# A minibinder against a GNAT family N-acetyltransferase

A tryptophan stands out among the many acidic residues at this site on the target, a GNAT family N-acetyltransferase. The binder is a 77-residue protein with three helices. All structures and binding effects here are computed estimates, still unconfirmed by experiment.

Target: MNRAAWRIVTIRERPDLVPLVANWLWDAFWHPNGHPLEEVREILRECTAEVGTPQSFVLMAGEVPCGTASFVAADLEIRNEIGPWLAGVYVVPEARGQGCAQRLIETVEDAARDAGHNALFLYTHDAQKLYAALGWYVIEETVDAHRPVSIMRRDL

Starting binder: QLSEEAYDAAYLVHQLIFRLQVRLAQGTMPPEKLLEKLKEVVEKAEEVNKEYGLMPETFEKIQSRMKSLRKAIEAAL

Structure prediction before any mutation:
């Protein structure tokens, strides 16, 4: 994969990418709970903000989509009073280990900063070390759906 | 303790309600369409309750959330 050809597009600019990105997120995160694929497609089509939330970003290597991340107002129900959130970080298996997730995470951080936010949040079951290496820190350990989750913060 | 499946099914219904709340607050979908989607969630909640036999308190919480969301959507019409 050629990093010089990397660019970020938004779902607003490229709504043709919705079926692919929805399938990635559905398979990775939503399918086990029975959440309908069409609902994921609709939520992505609604990511139409030019500034602020909601936005969804796609990393392109040339013409090939390789990963996604989203900037949303709410993501974890039990902490719906804080936000905004980084959500839905996914990189295709063949592009992993090459800094794609970092580029996507930094893109959302920049979008949040440009929208005037001082902080960005996420929750994770098992990726705490990845985000900690990128300057995120745990603000809370809690339980969601009987599973431990860490809520993490990035100062902007 | 049966029911991890019942818990997972109730959790799904709560998540469907939550996602409609977020979409209402975003203003990215017409309220009329959100109301149609809430009808689908109501049907799903009833199916889950029938299939899994949710504890009465659990189903009452789901019903209360759906009623509150319905009122909020109708106020946006």
């Amino acid at each position: 994969m050629n990093r010089a050809a990397w660019r970020i597009v938004t779902i607003r600019e490229r709504p043709d990418l919705v079926p692919l990105v929805a399938n990635w997120l559905w398979d990775a995160f939503w399918h086990p709970n029975g959440h309908p694929l069409e609902e994921v497609r609709e939520i992505l089509r609604e990511c139409t903000a030019e500034v602020g939330t909601p936005q969804s970003f796609v990393l392109m290597a040339g013409e090939v989509p390789c990963g996604t991340a989203s900037f949303v107002a709410a993501d974890l129900e039990i902490r719906n009073e804080i936000g905004p959130w980084l959500a839905g970080v996914y990189v295709v298996p063949e592009a992993r280990g090459q800094g794609c997730a970092q580029r996507l995470i930094e893109t959302v951080e920049d979008a949040a900063r440009d929208a005037g936010h001082n902080a960005l949040f996420l929750y994770t079951h098992d990726a705490q070390k990845l985000y900690a290496a990128l300057g995120w820190y745990v603000i809370e350990e809690t339980v969601d759906a009987h599973r431990p989750v860490s809520i993490m913060r990035r100062d902007l | 303790q049966l029911s991890e499946e019942a818990y997972d099914a109730a959790y799904l219904v709560h998540q469907l309600i939550f996602r409609l709340q977020v979409r209402l607050a975003q203003g990215t979908m017409p309220p009329e369409k959100l109301l149609e989607k809430l009808k689908e969630v109501v049907e799903k909640a009833e199916e889950v309750n029938k299939e899994y036999g949710l504890m009465p308190e659990t189903f009452e919480k789901i019903q209360s959330r759906m009623k509150s969301l319905r009122k909020a959507i109708e106020a946006a019409l």

Each variant is made from, and compared with, the best design so far, called the reference. Replacements are always in the binder, and the residues they contact belong to the target.

1. Y11W/H14F alters the first helix, where Y11 hydrogen-bonds to target D144 and lies against A145, and H14 grazes E77. Next to the reference, this variant is predicted to bind worse. W11 meets N33 and A145, while F14 has no lasting partner. Losing the bond to D144 may matter, though binder Q15 and R19 also lose hydrogen bonds.

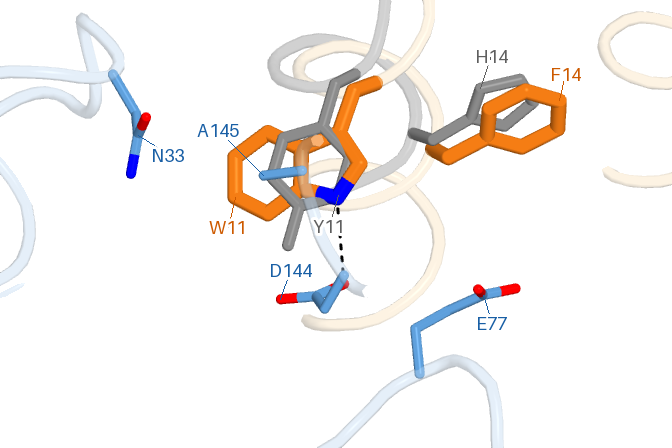
Y11W/H14F near target N33, E77, D144 and A145, with old side chains gray, new ones orange and target residues blue. Only one of the repeated predictions is pictured each time, with dashes for its possible hydrogen bonds; the text goes by what most predictions agree on, which may be fewer bonds.

2. F18Y adds a hydroxyl to a ring resting on the target loop at A74 to E77 and N80. Our model estimates that it diminishes binding. Y18 keeps only E77 and N80, and binder R19 and R23 lose contacts too. The hydroxyl probably disturbs the ring's fit.

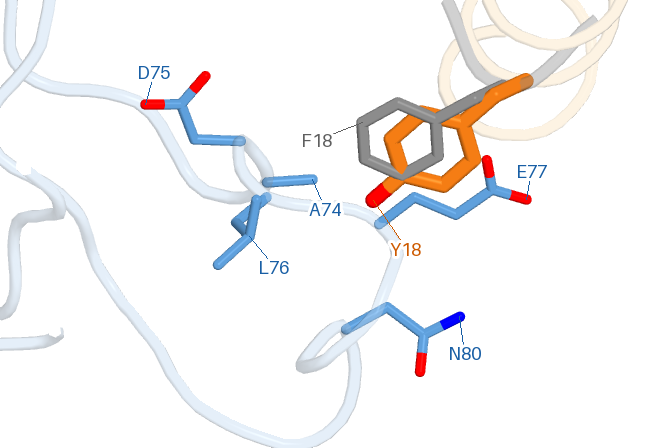
F18Y beside target A74, D75, L76, E77 and N80.

3. M66Q changes a third-helix residue with no stable target contact. It is predicted to favor binding and becomes the reference. Q66 also stays clear of the target, while binder Q26 trades P54 for a hydrogen bond to E46, and R23 and K37 release target E39. Any benefit seems indirect.

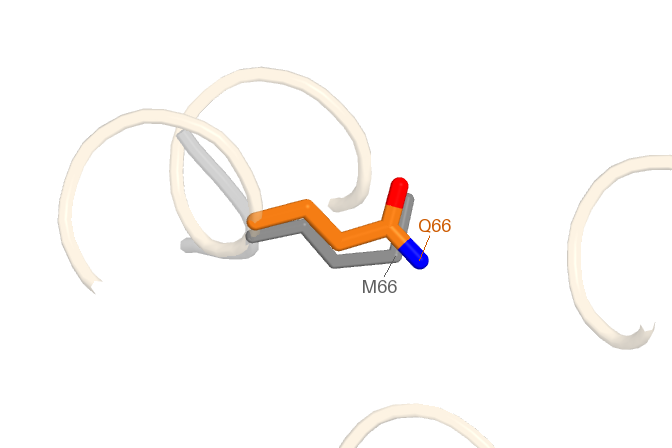
M66Q, with no target residue close enough to draw.

4. Q26N/K37N shortens Q26, which hydrogen-bonds to target E46, and second-helix K37, which forms a salt bridge with E42. The variant is a much weaker predicted binder, with no reliably modelled complex. Both shorter side chains may fall short of their acidic partners.

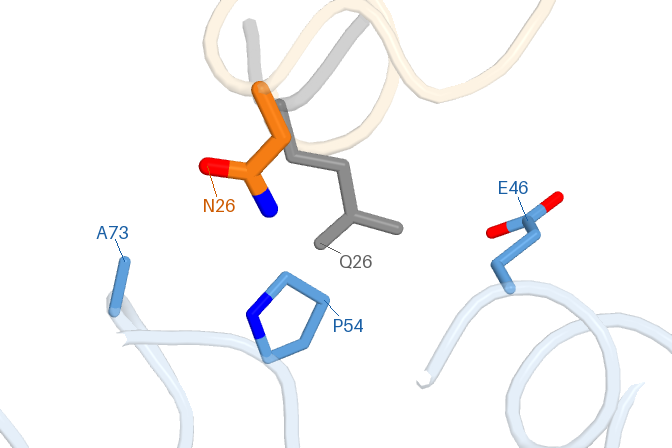
Q26N near target E46, P54 and A73.

5. R19K/Q26A replaces R19, which lies against target W30 and engages both the backbone and carboxylate of D75, along with Q26, the partner of E46. The computed verdict is strongly unfavorable. K19 keeps W30 but loses D75, and A26 makes no lasting contact. Lysine likely cannot reproduce arginine's branched hydrogen bonding, although either replacement could contribute.

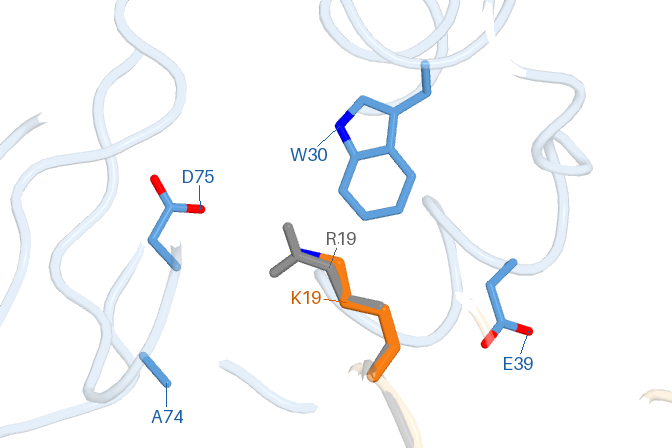
R19K near target W30, E39, A74 and D75.

6. L12E/R65M changes L12, which covers target G34 and H35, and R65, which pairs with E77. Predicted binding is worse than the reference's. E12 shifts to N33, and M65 only brushes E77. Lost nonpolar packing and a lost salt bridge are both plausible causes.

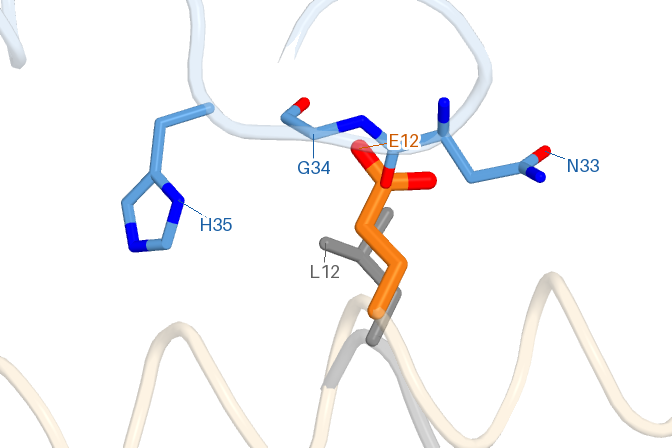
L12E near target N33, G34 and H35.

7. F18D/R19S replaces the ring on target D75, L76 and E77 and the arginine spanning W30 and D75. Our model estimates sharply diminished binding and cannot place the binder confidently. Aspartate probably repels this acidic loop, while serine offers neither reach nor charge.

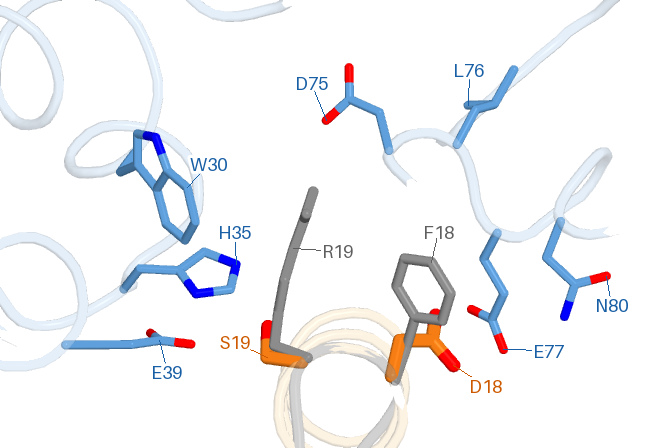
F18D/R19S overlaid on the reference pose, near target W30, D75, L76 and E77.

8. R23P/R65N removes salt bridges from R23 to target E42 and E46 and from R65 to E77. The pair is predicted to strongly disfavor binding, and the docking is uncertain. Besides the lost charges, proline may distort the first helix.

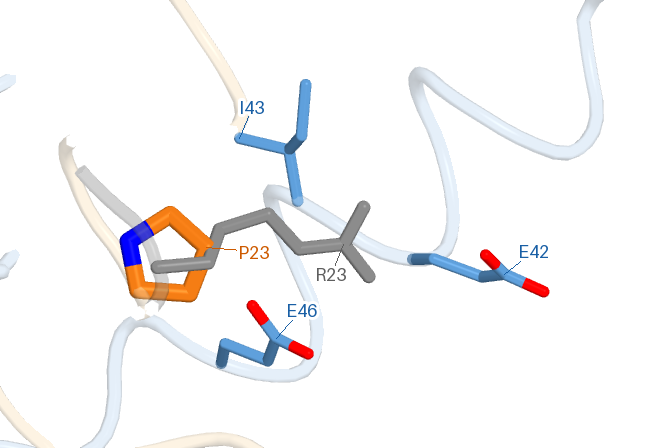
R23P near target E42, I43 and E46.

9. Q26N alone shortens the side chain bonded to target E46. The variant is a weaker predicted binder. N26 settles against P54, and both it and binder T28 lack the former hydrogen bonds to E46, a possible cost. The drop is smaller than in variant 4, implicating K37N there.

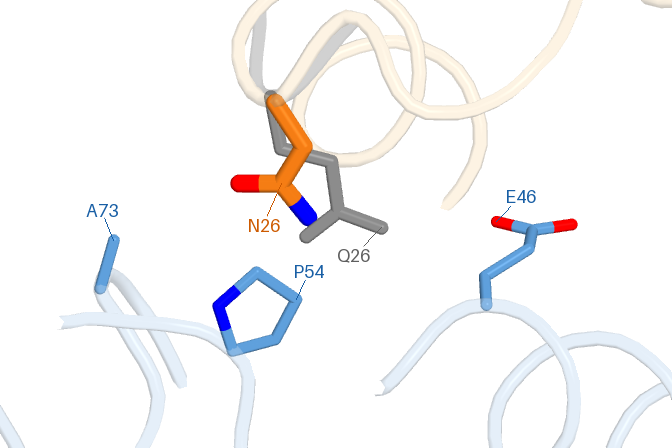
Q26N near target E46, P54 and A73.

10. Q26N/R65K shortens the same partner of target E46 and swaps the arginine paired with E77 for lysine. The computed verdict is favorable, and this becomes the reference. N26 again meets P54, and K65 keeps the salt bridge. Comparison with variant 9 credits R65K in this background, though the contacts do not explain lysine's advantage.

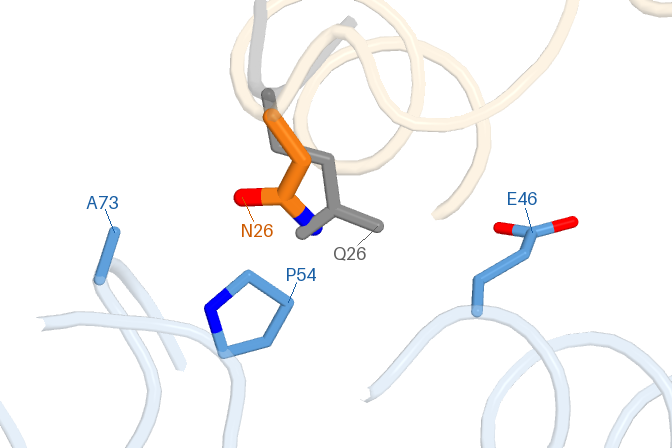
Q26N, from Q26N/R65K, near target E46, P54 and A73.

11. M29N/K37H changes M29, a loop residue against target E46, and K37, the partner of E42. Next to the reference, predicted binding is far worse, with no dependable arrangement. Histidine, short and mostly neutral, is probably a poor substitute for lysine, but M29N may share the cost.

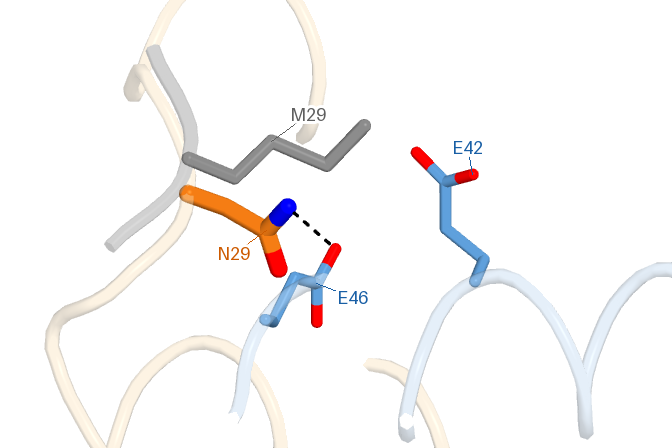
M29N near target E42 and E46.

12. Y11E/L12V/F18V/N26G alters first-helix contacts with target D144 and A145, G34 and H35, A74 to E77, and P54, respectively. Our model estimates a large loss of binding and finds no convincing complex. Smaller side chains likely strip away packing, and E11 may repel D144.

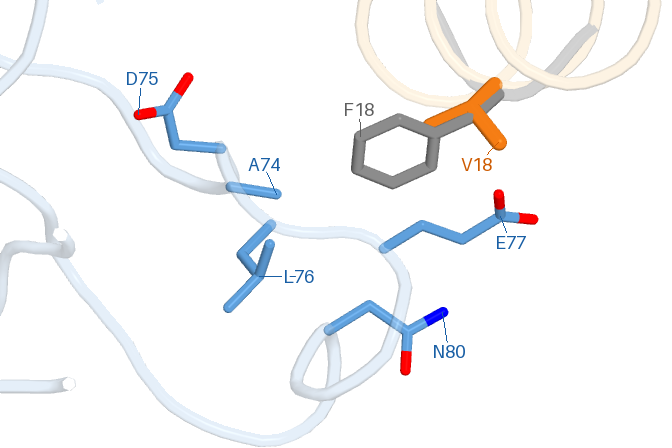
F18V overlaid on the reference pose, near target A74 to E77 and N80.

13. L12A/L16I/R19E/R23K changes L12 on target G34 and H35, L16 skimming H35, P36 and E39, R19 on W30 and D75, and R23 on E42, I43 and E46. The set is predicted to strongly disfavor binding, leaving the orientation unresolved. Charge reversal beside D75 is a likely cause, though it is not isolated.

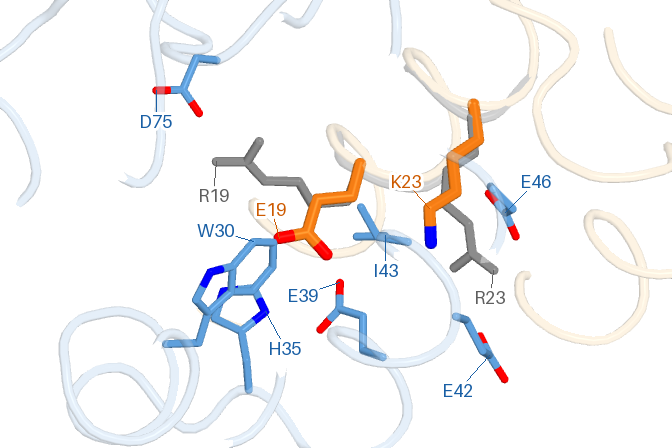
R19E/R23K overlaid on the reference pose, near target W30, E42, I43, E46 and D75.

14. M29R/K37N puts a positive charge where methionine touches target E46 and removes the one paired with E42. The variant is a much weaker predicted binder, without a trustworthy pose. As in variants 4 and 11, losing K37 is a plausible cause.

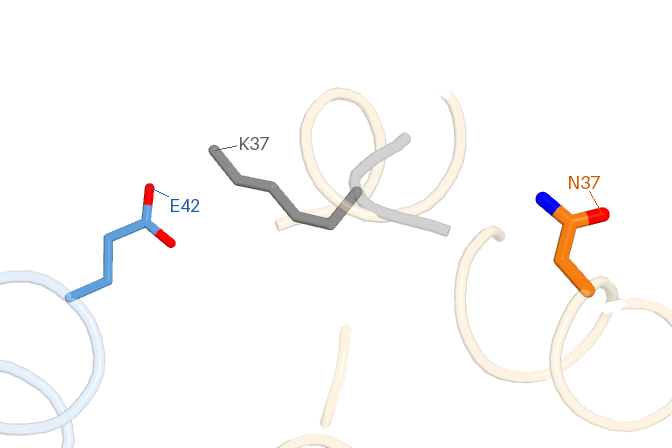
K37N overlaid on the reference pose, near target E42.

15. K37N/S64E replaces the partner of target E42 and a third-helix serine with no regular target contact. The computed verdict is strongly unfavorable, and placement is unreliable. The recurring pattern points to K37, although added negative charge could also hurt.

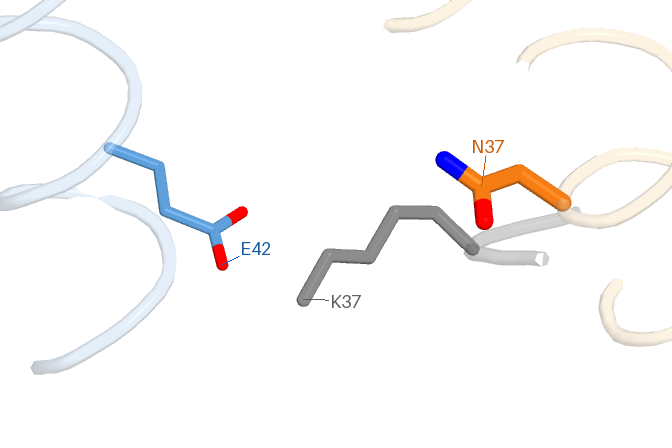
K37N near target E42.

16. R23K/M29P changes R23, which engages target E42, I43 and E46, and M29, which rests on E46. Predicted binding is far worse than the reference's, with no well-defined complex. Lysine may fail to span both glutamates, or proline may reshape the binder's loop.

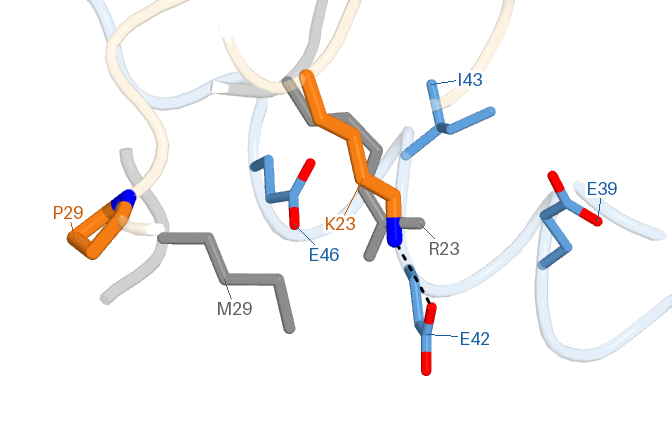
R23K/M29P near target E39, E42, I43 and E46.

17. L2E/M29R/P30S/K39E changes M29, against target E46, and binder L2, P30 and K39, none in sustained contact. Our model estimates that it boosts binding, and it becomes the reference. R29 keeps the packing and adds a salt bridge to E46, which binder T28 now also lies against. The other new residues stay off the target. The added charge pair is an attractive explanation, but its effect is not isolated.

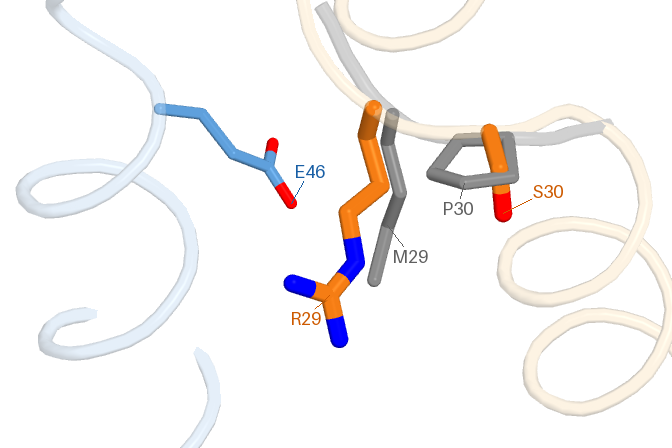
M29R/P30S near target E46.

18. L16Y enlarges a side chain that lightly contacts target H35, P36 and E39. It is predicted to disfavor binding. Y16 finds no lasting partner, and binder V22 loses A74, while R23 and K37 gain salt bridges to target E39. The bulkier ring may shift the helix.

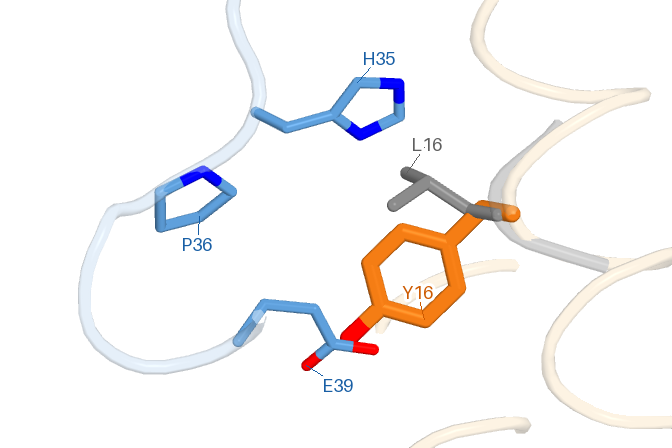
L16Y near target H35, P36 and E39.

The best design is variant 17, which carries L2E/Q26N/M29R/P30S/K39E/R65K/M66Q relative to the start. It is predicted to bind far better than the start, through a confidently modelled interface.

Final binder: QESEEAYDAAYLVHQLIFRLQVRLANGTRSPEKLLEKLEEVVEKAEEVNKEYGLMPETFEKIQSKQKSLRKAIEAAL

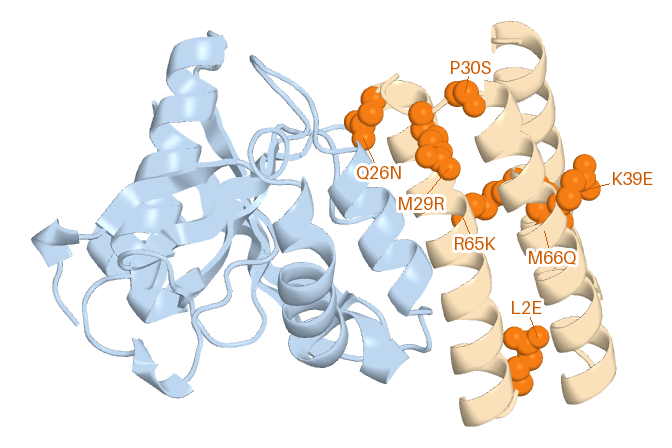
The final complex, with the target pale blue, the binder pale orange and side chains that differ from the start as orange spheres.

The predictions favor long, positively charged binder side chains facing the target's acids: R19 at D75 and W30, R23 at E42 and E46, R29 at E46, K37 at E42, and K65 at E77. Charge alone seems insufficient, since variants with lysine at 19 or 23 fare poorly, albeit alongside other replacements.

They also favor a close fit along the first helix: phenylalanine at 18 on the target's A74 to E77 loop, tyrosine at 11 bonded to D144, and leucine at 12 over G34 and H35. Binder Q15 adds a hydrogen bond to E77, while N26 against P54 helps only in a variant that also has K65.

The predictions argue against tyrosine at 16 or 18 and, less directly, against acidic residues on the first helix's contact face, proline at 23 or 29, and loss of the positive charge at 37.